Nanobody substitutions against a DUF4325 domain-containing protein

Target, a DUF4325 domain-containing protein from Enterobacterales: MSNVNIKLPRGDLASRRLAIPRRYQIEEAINGSNTVFLDLSEVESISESYADELFGVLTVKYGHEAVLQKVKISGAPKSVVKNIAIVIQRRKNEMLKKSVSVGSSFSYLATC

Starting nanobody, numbered sequentially rather than by an antibody scheme: QVQLVESGGGSVQAGGSLRLSCAASGSLSGFDLMAWFRQAPGKGREGVAVIESDGKTWDAVKGRFTISQDNAKNTLYLQMNSLKPEDTAMYYCAAEDKDSDVLSLDLEELMDYWGQGTQVTVSS

This is the structural model for those sequences.
Amino acid sequence: MSNVNIKLPRGDLASRRLAIPRRYQIEEAINGSNTVFLDLSEVESISESYADELFGVLTVKYGHEAVLQKVKISGAPKSVVKNIAIVIQRRKNEMLKKSVSVGSSFSYLATC
Amino acid sequence: QVQLVESGGGSVQAGGSLRLSCAASGSLSGFDLMAWFRQAPGKGREGVAVIESDGKTWDAVKGRFTISQDNAKNTLYLQMNSLKPEDTAMYYCAAEDKDSDVLSLDLEELMDYWGQGTQVTVSS
Repeated sequence: MSNVNIKLPRGDLASRRLAIPRRYQIEEAINGSNTVFLDLSEVESISESYADELFGVLTVKYGHEAVLQKVKISGAPKSVVKNIAIVIQRRKNEMLKKSVSVGSSFSYLATC
Repeated sequence: QVQLVESGGGSVQAGGSLRLSCAASGSLSGFDLMAWFRQAPGKGREGVAVIESDGKTWDAVKGRFTISQDNAKNTLYLQMNSLKPEDTAMYYCAAEDKDSDVLSLDLEELMDYWGQGTQVTVSS
């Protein structure tokens, strides 16, 4: 089992744009079949937009269960964890809405 | 030990409305998060509305459900409008104790207290 450790920047994580390179780091590690350990010990706060870009988009790409299994966090203030969890749940629910609309089409069969 | 008791469930035709209530045995000020979850037959339990201690709210159904609280009555509410058959589920009230030190990215795992649920059935 390979582990990848990533430390998030200190302070207030507010800009969605700055979350993008961190998300690519996490994606690269997941695609390499690694468990990602995120160190949030220096994070003081996280905006909804930063959390959505970093964790919400991962949820859309890999699914709720896979993100919970492959991405582990440590050191985070409770408020930061709460905001991330809400964002993940929101994206999971949005995927269900899209899946119902698209997944009822029979133009795609799982043979490919 | 906090107890949560849901009420207000029942059967309604599509397009109708229901208001769910969740009575807490103690003050709501002891919670960081309060939420409504639902579980349809054969499916996993999913969060559908959240209210934070600062009053910020979120709902999964684009404004059809509104979560609110009455601190004087220690009661959490879910106003459910424009109901659809796919809203048929057991609905659970849940709350996170503000003193909890659980760290999890899974919203369900953050919840310390759960009600027994109230059934909502939406017929076409």

Every structure and binding effect described here is a computational prediction, not a measurement.

Trial 1. L103R, L105R and L110I, all in the binder's CDR3, are predicted to be about neutral for binding. Arg103 leaves the target's Val81 for Lys78 and hydrogen-bonds to the Ala76 backbone. Arg105 keeps leucine's contacts with target Ile73, Ile84 and Ile88, loses Phe55, and bonds to the backbone of Leu68 and Val71. Ile110 rests against target Lys82, which leucine only grazed, while the binder's Asp32 loses its salt bridge to Lys78. Gains and losses may cancel, and the starting design remains the reference.

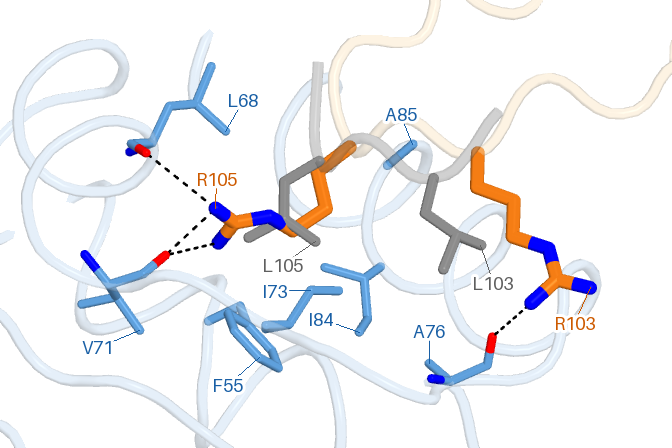
L105R and L103R near target Leu68, Val71, Ile73 and Ala76, with old side chains gray, new ones orange and target residues blue. These views use one predicted model apiece and draw its polar contacts as dashes; only those that persist from model to model count as bonds in the text.

Trial 2. Carrying D106Y in CDR3, the binder is predicted to bind less well than the reference. Aspartate lies against the target's Leu68, and tyrosine adds His64. Elsewhere, binder Glu52 and Glu96 stop packing on Ile86 and Lys78 respectively, although Glu96 gains a salt bridge to Lys82. The ring may be too bulky here, and it is not kept.

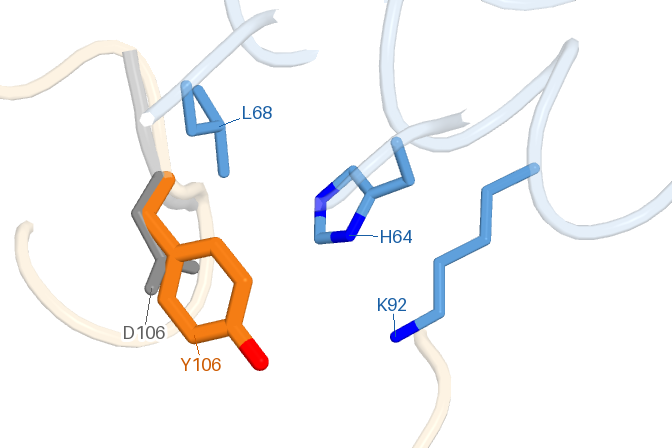
D106Y with target His64, Leu68 and Lys92.

Trial 3. Should D99F and L105R be adopted in CDR3, the target is expected to be held more weakly. Asp99 only brushes the target's Lys78, and phenylalanine finds no lasting partner. Arg105 again gives up Phe55 while gaining backbone hydrogen bonds, and the binder's Asp32 and Lys56 lose salt bridges to Lys78 and Glu48. An unused ring or a charge among hydrophobic side chains could be responsible. Both are dropped.

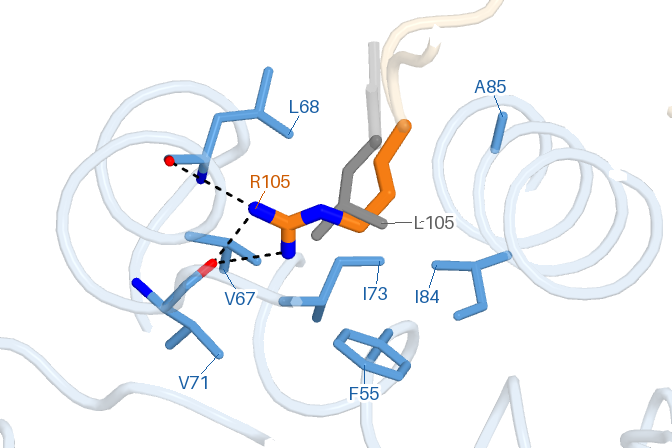
L105R among target Phe55, Leu68, Val71, Ile73 and Ile84.

Trial 4. The variant with D97N and K98R in CDR3 is predicted to be about as able to bind the target. Both original residues make backbone hydrogen bonds with target Lys78. Arg98 retains this, as suits a bond that needs no particular side chain, while Asn97 keeps only a glancing contact. That loss has little apparent cost, and the reference stands.

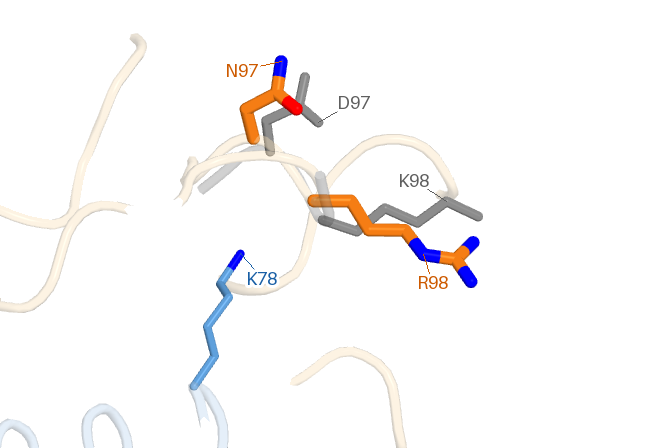
K98R and D97N beside target Lys78.

Trial 5. Where L103W and L105F are made, the binder's predicted affinity slips. Trp103 adds the target's Ala76 to the existing Val81 contact. Phe105 spreads onto Val67, Leu68 and Val71 but loses Phe55, and binder Asp97 loses its backbone bond with Lys78. The rings touch more of the target yet may seat the loop less well. Neither is retained.

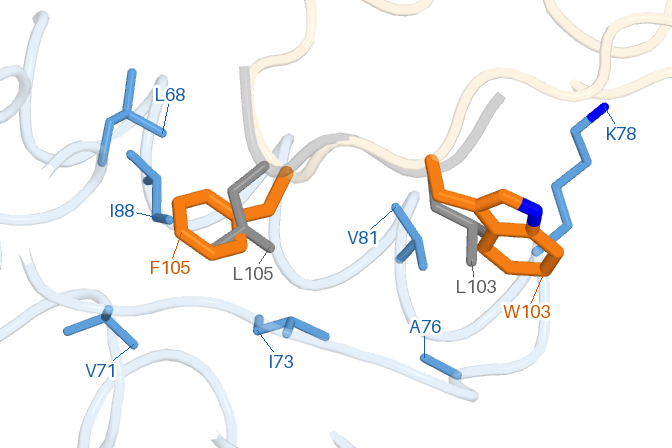
L105F and L103W with target Leu68, Val71, Ile73, Ala76 and Val81.

Trial 6. Once V102T and L103E are introduced in CDR3, the nanobody becomes a tighter binder in the prediction. Val102 had no stable contact, and threonine just grazes the target's Val81. Glu103 leaves Val81 to lie against Ser74 and hydrogen-bond to the backbone of Gly75 and Ala76. Pairing with this target loop, which leucine's side chain cannot do, plausibly explains the gain, though Thr102 may contribute. This design becomes the reference.

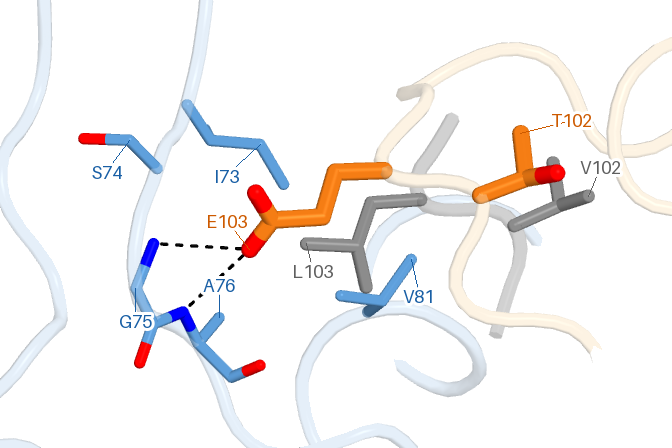
L103E and V102T with target Ser74, Gly75, Ala76 and Val81.

Trial 7. E52S in CDR2, with E96W and S100D in CDR3, comes out as a predicted winner for binding. Ser52 replaces a salt bridge to the target's Lys82 with a hydrogen bond. Trp96 exchanges a salt bridge to Lys78 for packing against Lys78 and Val81, and Asp100 preserves serine's backbone bond with Lys78. Covering nonpolar surface, including the lysine's stem, may be worth more than exposed charge pairs, but no substitution is tested alone. All three enter the reference.

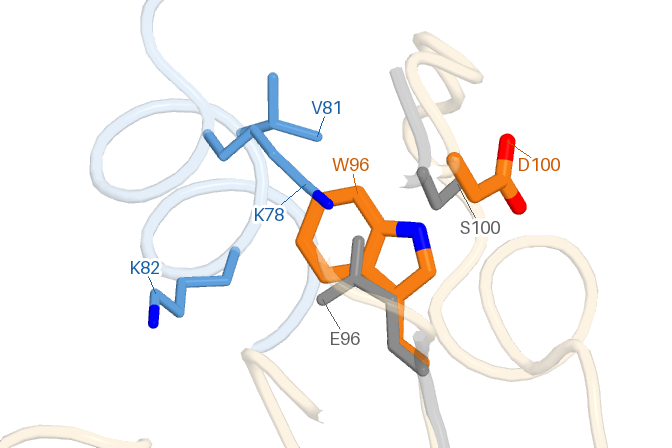
E96W and S100D with target Lys78, Val81 and Lys82.

Trial 8. With D97E, T102V and L105G, the binder's modelled binding is severely impaired relative to the reference. Glu97 loses the backbone bond with target Lys78, as does the binder's Asp100, while Val102 settles against Val81. Leu105 had nestled against target Val71, Ile73 and Ile88, whereas glycine only skims that patch. Emptying this hydrophobic site is a likely cost, alongside the lost bonds. The set is discarded.

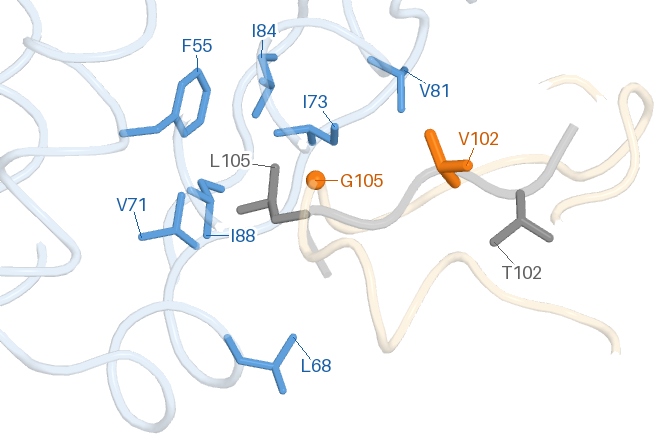
L105G and T102V with target Val71, Ile73, Val81 and Ile88.

Trial 9. If L105S is adopted alone, the target is expected to be held less tightly. Serine makes only faint contact with the target's Ile73 and Ile88 and none with Val71, and no contacts change elsewhere. This isolates the value of leucine, suggesting that a small polar side chain cannot fill the hydrophobic patch. Leu105 stays.

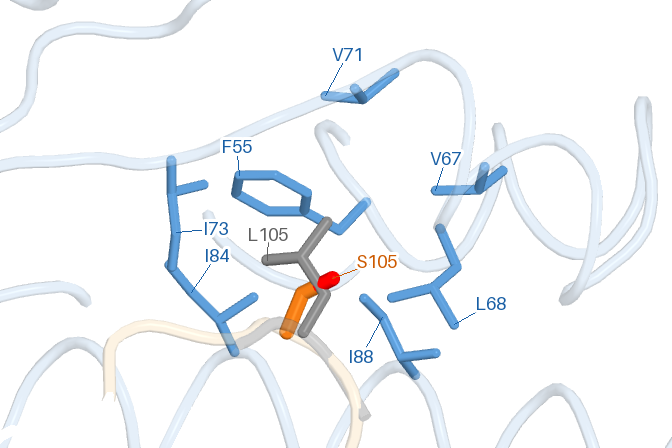
L105S facing target Phe55, Val71, Ile73 and Ile88.

Trial 10. The variant with V50T in CDR2 and D106W in CDR3 is predicted to be less able to bind. Thr50 touches the target's Ile86 as valine did, but brings a hydroxyl to a nonpolar partner. Trp106 extends from Leu68 to His64, like the earlier tyrosine, and again the extra contact accompanies a poorer result. Either change could be at fault, and neither is kept.

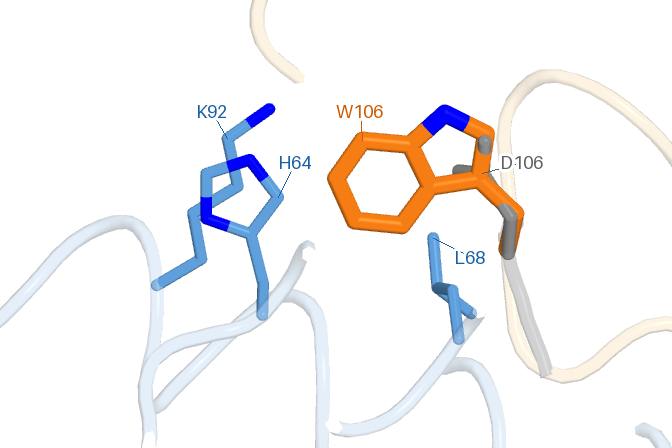
D106W with target His64, Leu68 and Lys92.

Trial 11. With V50D, the computed affinity falls. Aspartate still meets the target's Ile86, but the binder's Trp58, also in CDR2, loses its contact with that residue. A carboxylate is probably costly to shield from water against isoleucine, and may disturb the tryptophan too. The reference keeps Val50.

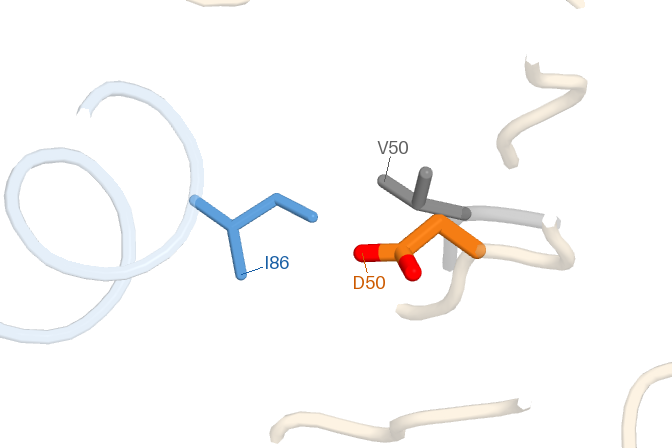
V50D beside target Ile86.

Trial 12. Once D99K and D106G are introduced, the design is predicted to be a much weaker binder. Lys99 loses aspartate's light touch on target Lys78, and Gly106 all but lets go of Leu68. Binder Asp97 and Lys98 lose their backbone bonds with Lys78, and Ser52 its bond to Lys82. Repulsion between lysines or a looser CDR3 could explain this wider damage. Both substitutions are left behind.

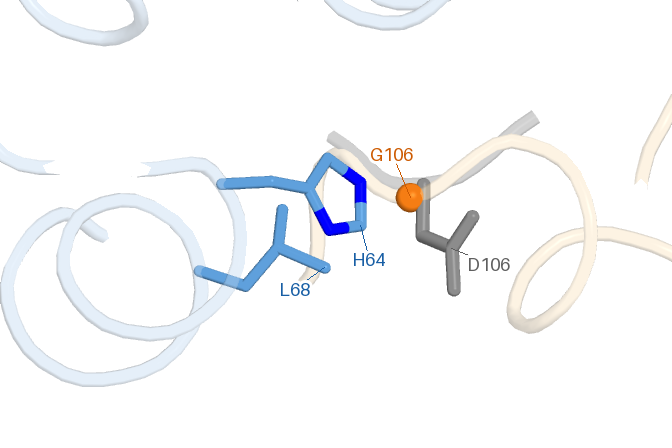
D106G with target His64 and Leu68.

Trial 13. E103Q rates as a predicted win for binding. Glutamine keeps glutamate's hydrogen bonds to the backbone of target Gly75 and Ala76, and extends its packing from Ser74 to the whole stretch from Ile73 to Ala76. The binder's framework Ala60 also comes against Asn93. A neutral amide can both donate and accept hydrogen bonds and is easier to bury than a carboxylate, which may allow the closer fit. This is the new reference.

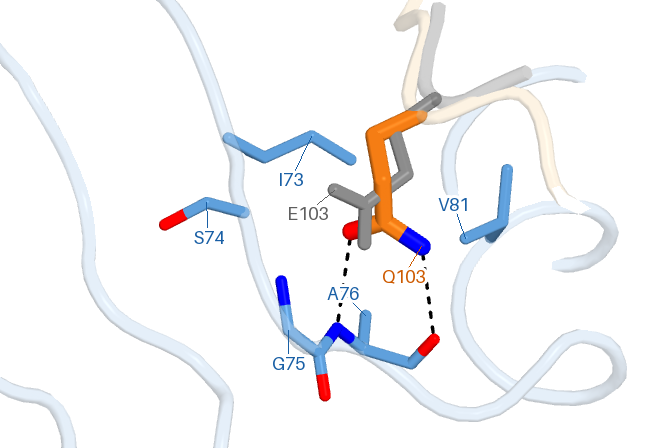
E103Q along target Ile73, Ser74, Gly75 and Ala76.

Trial 14. Carrying L110R in CDR3, the binder is predicted to bind far less well. Leucine rests on the target's Val81, whereas arginine has no consistent target contact. Binder Asp32 and Trp96 also stop packing against Lys78, and new polar contacts from Ser53 and Asp101 do not compensate. A positive charge probably sits badly by this lysine-bearing helix, so Leu110 stays.

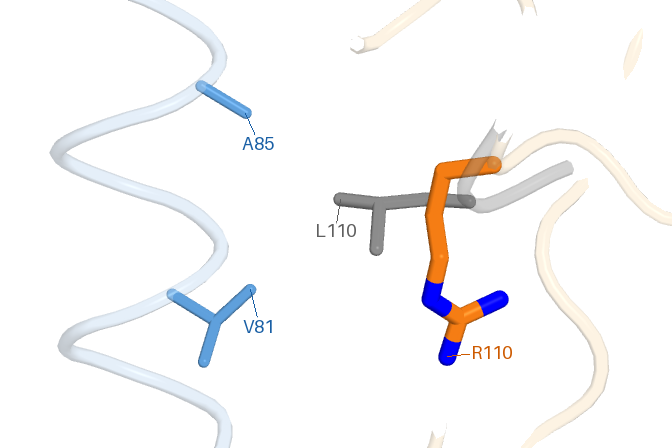
L110R near target Val81 and Ala85.

Trial 15. Should L105Y and L107F be adopted in CDR3, the target is expected to be held far more weakly. Tyr105 touches more of the hydrophobic patch and bonds to the backbone of target Val67 and Val71, but loses Phe55. Phe107 adds Ile86 to leucine's contacts with Ala85 and Gln89, while binder Val50 loses Ile86. The mostly richer contacts do not explain so large a drop, though crowding is possible. The reference is unchanged.

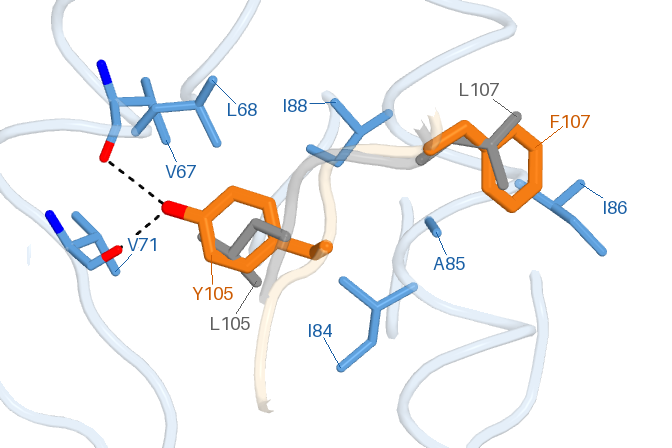
L105Y and L107F with target Val67, Val71, Ala85 and Ile86.

Trial 16. The D106S variant is predicted to bind about as well as the reference. Serine lies against the target's Leu68 just as aspartate does, with no changes elsewhere. The negative charge therefore seems dispensable, and a small side chain sufficient. With no clear gain, Asp106 is retained.

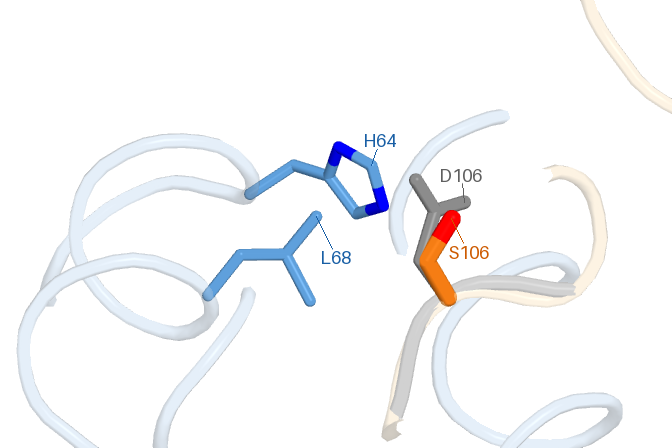
D106S with target His64 and Leu68.

Trial 17. Where Q103T is made, predicted affinity declines. Threonine touches only the target's Ile73, giving up Ser74 and the backbone bonds to Gly75 and Ala76. Binder Leu105 also loses Phe55, and Ala60 loses Asn93. Threonine is polar but apparently too short to reach the target loop, so Gln103 stays.

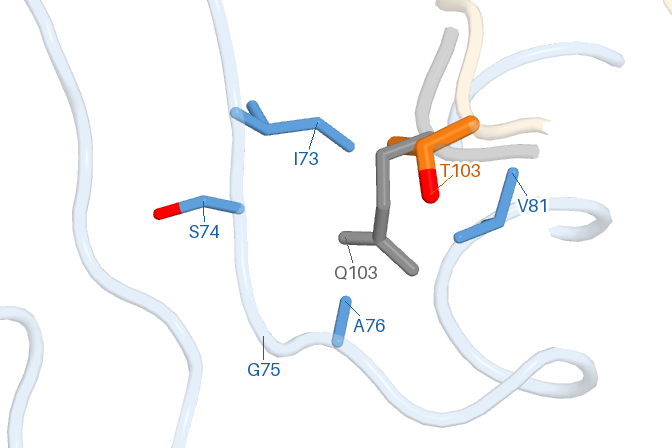
Q103T with target Ile73, Ser74, Gly75 and Ala76.

The best design overall is that of trial 13, carrying E52S, E96W, S100D, V102T and L103Q relative to the start. It is predicted to bind far better than the starting nanobody, with a confidently modelled interface.

Final sequence: QVQLVESGGGSVQAGGSLRLSCAASGSLSGFDLMAWFRQAPGKGREGVAVISSDGKTWDAVKGRFTISQDNAKNTLYLQMNSLKPEDTAMYYCAAWDKDDDTQSLDLEELMDYWGQGTQVTVSS

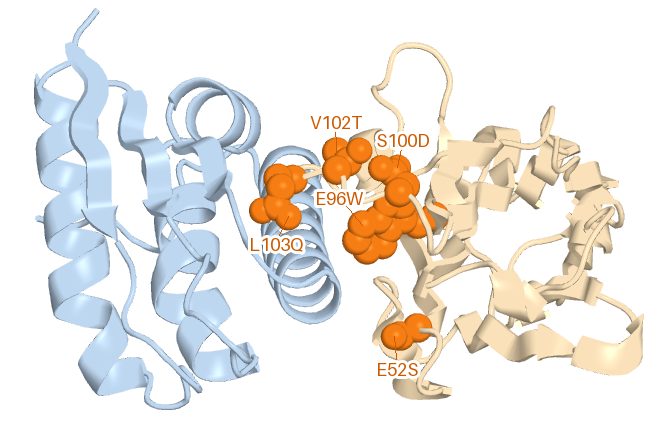
The final complex, with the target pale blue, the binder pale orange and side chains that differ from the start as orange spheres.

Against this target, the predictions favor leucine at binder position 105, in the hydrophobic patch of Phe55, Val71, Ile73 and Ile88, and a long, neutral, polar glutamine at 103 to pair with the Gly75 and Ala76 backbone. Along the target's helix they favor nonpolar Val50 on Ile86 and Leu110 on Val81, with Trp58 and Leu107 also packing nearby. Target Lys78 is held by binder Asp32 and by backbone bonds from positions 97, 98 and 100. Trp96 covers it and Ser52 bonds to Lys82, though these two are supported only as a set with Asp100. Position 106 suits a small polar residue, aspartate or serine.

The predictions argue against charge at 50 or 110, a short side chain at 103, and shrinking 105. Every variant with an aromatic ring at 105 or 106 also fares worse, even though it touches more of the target.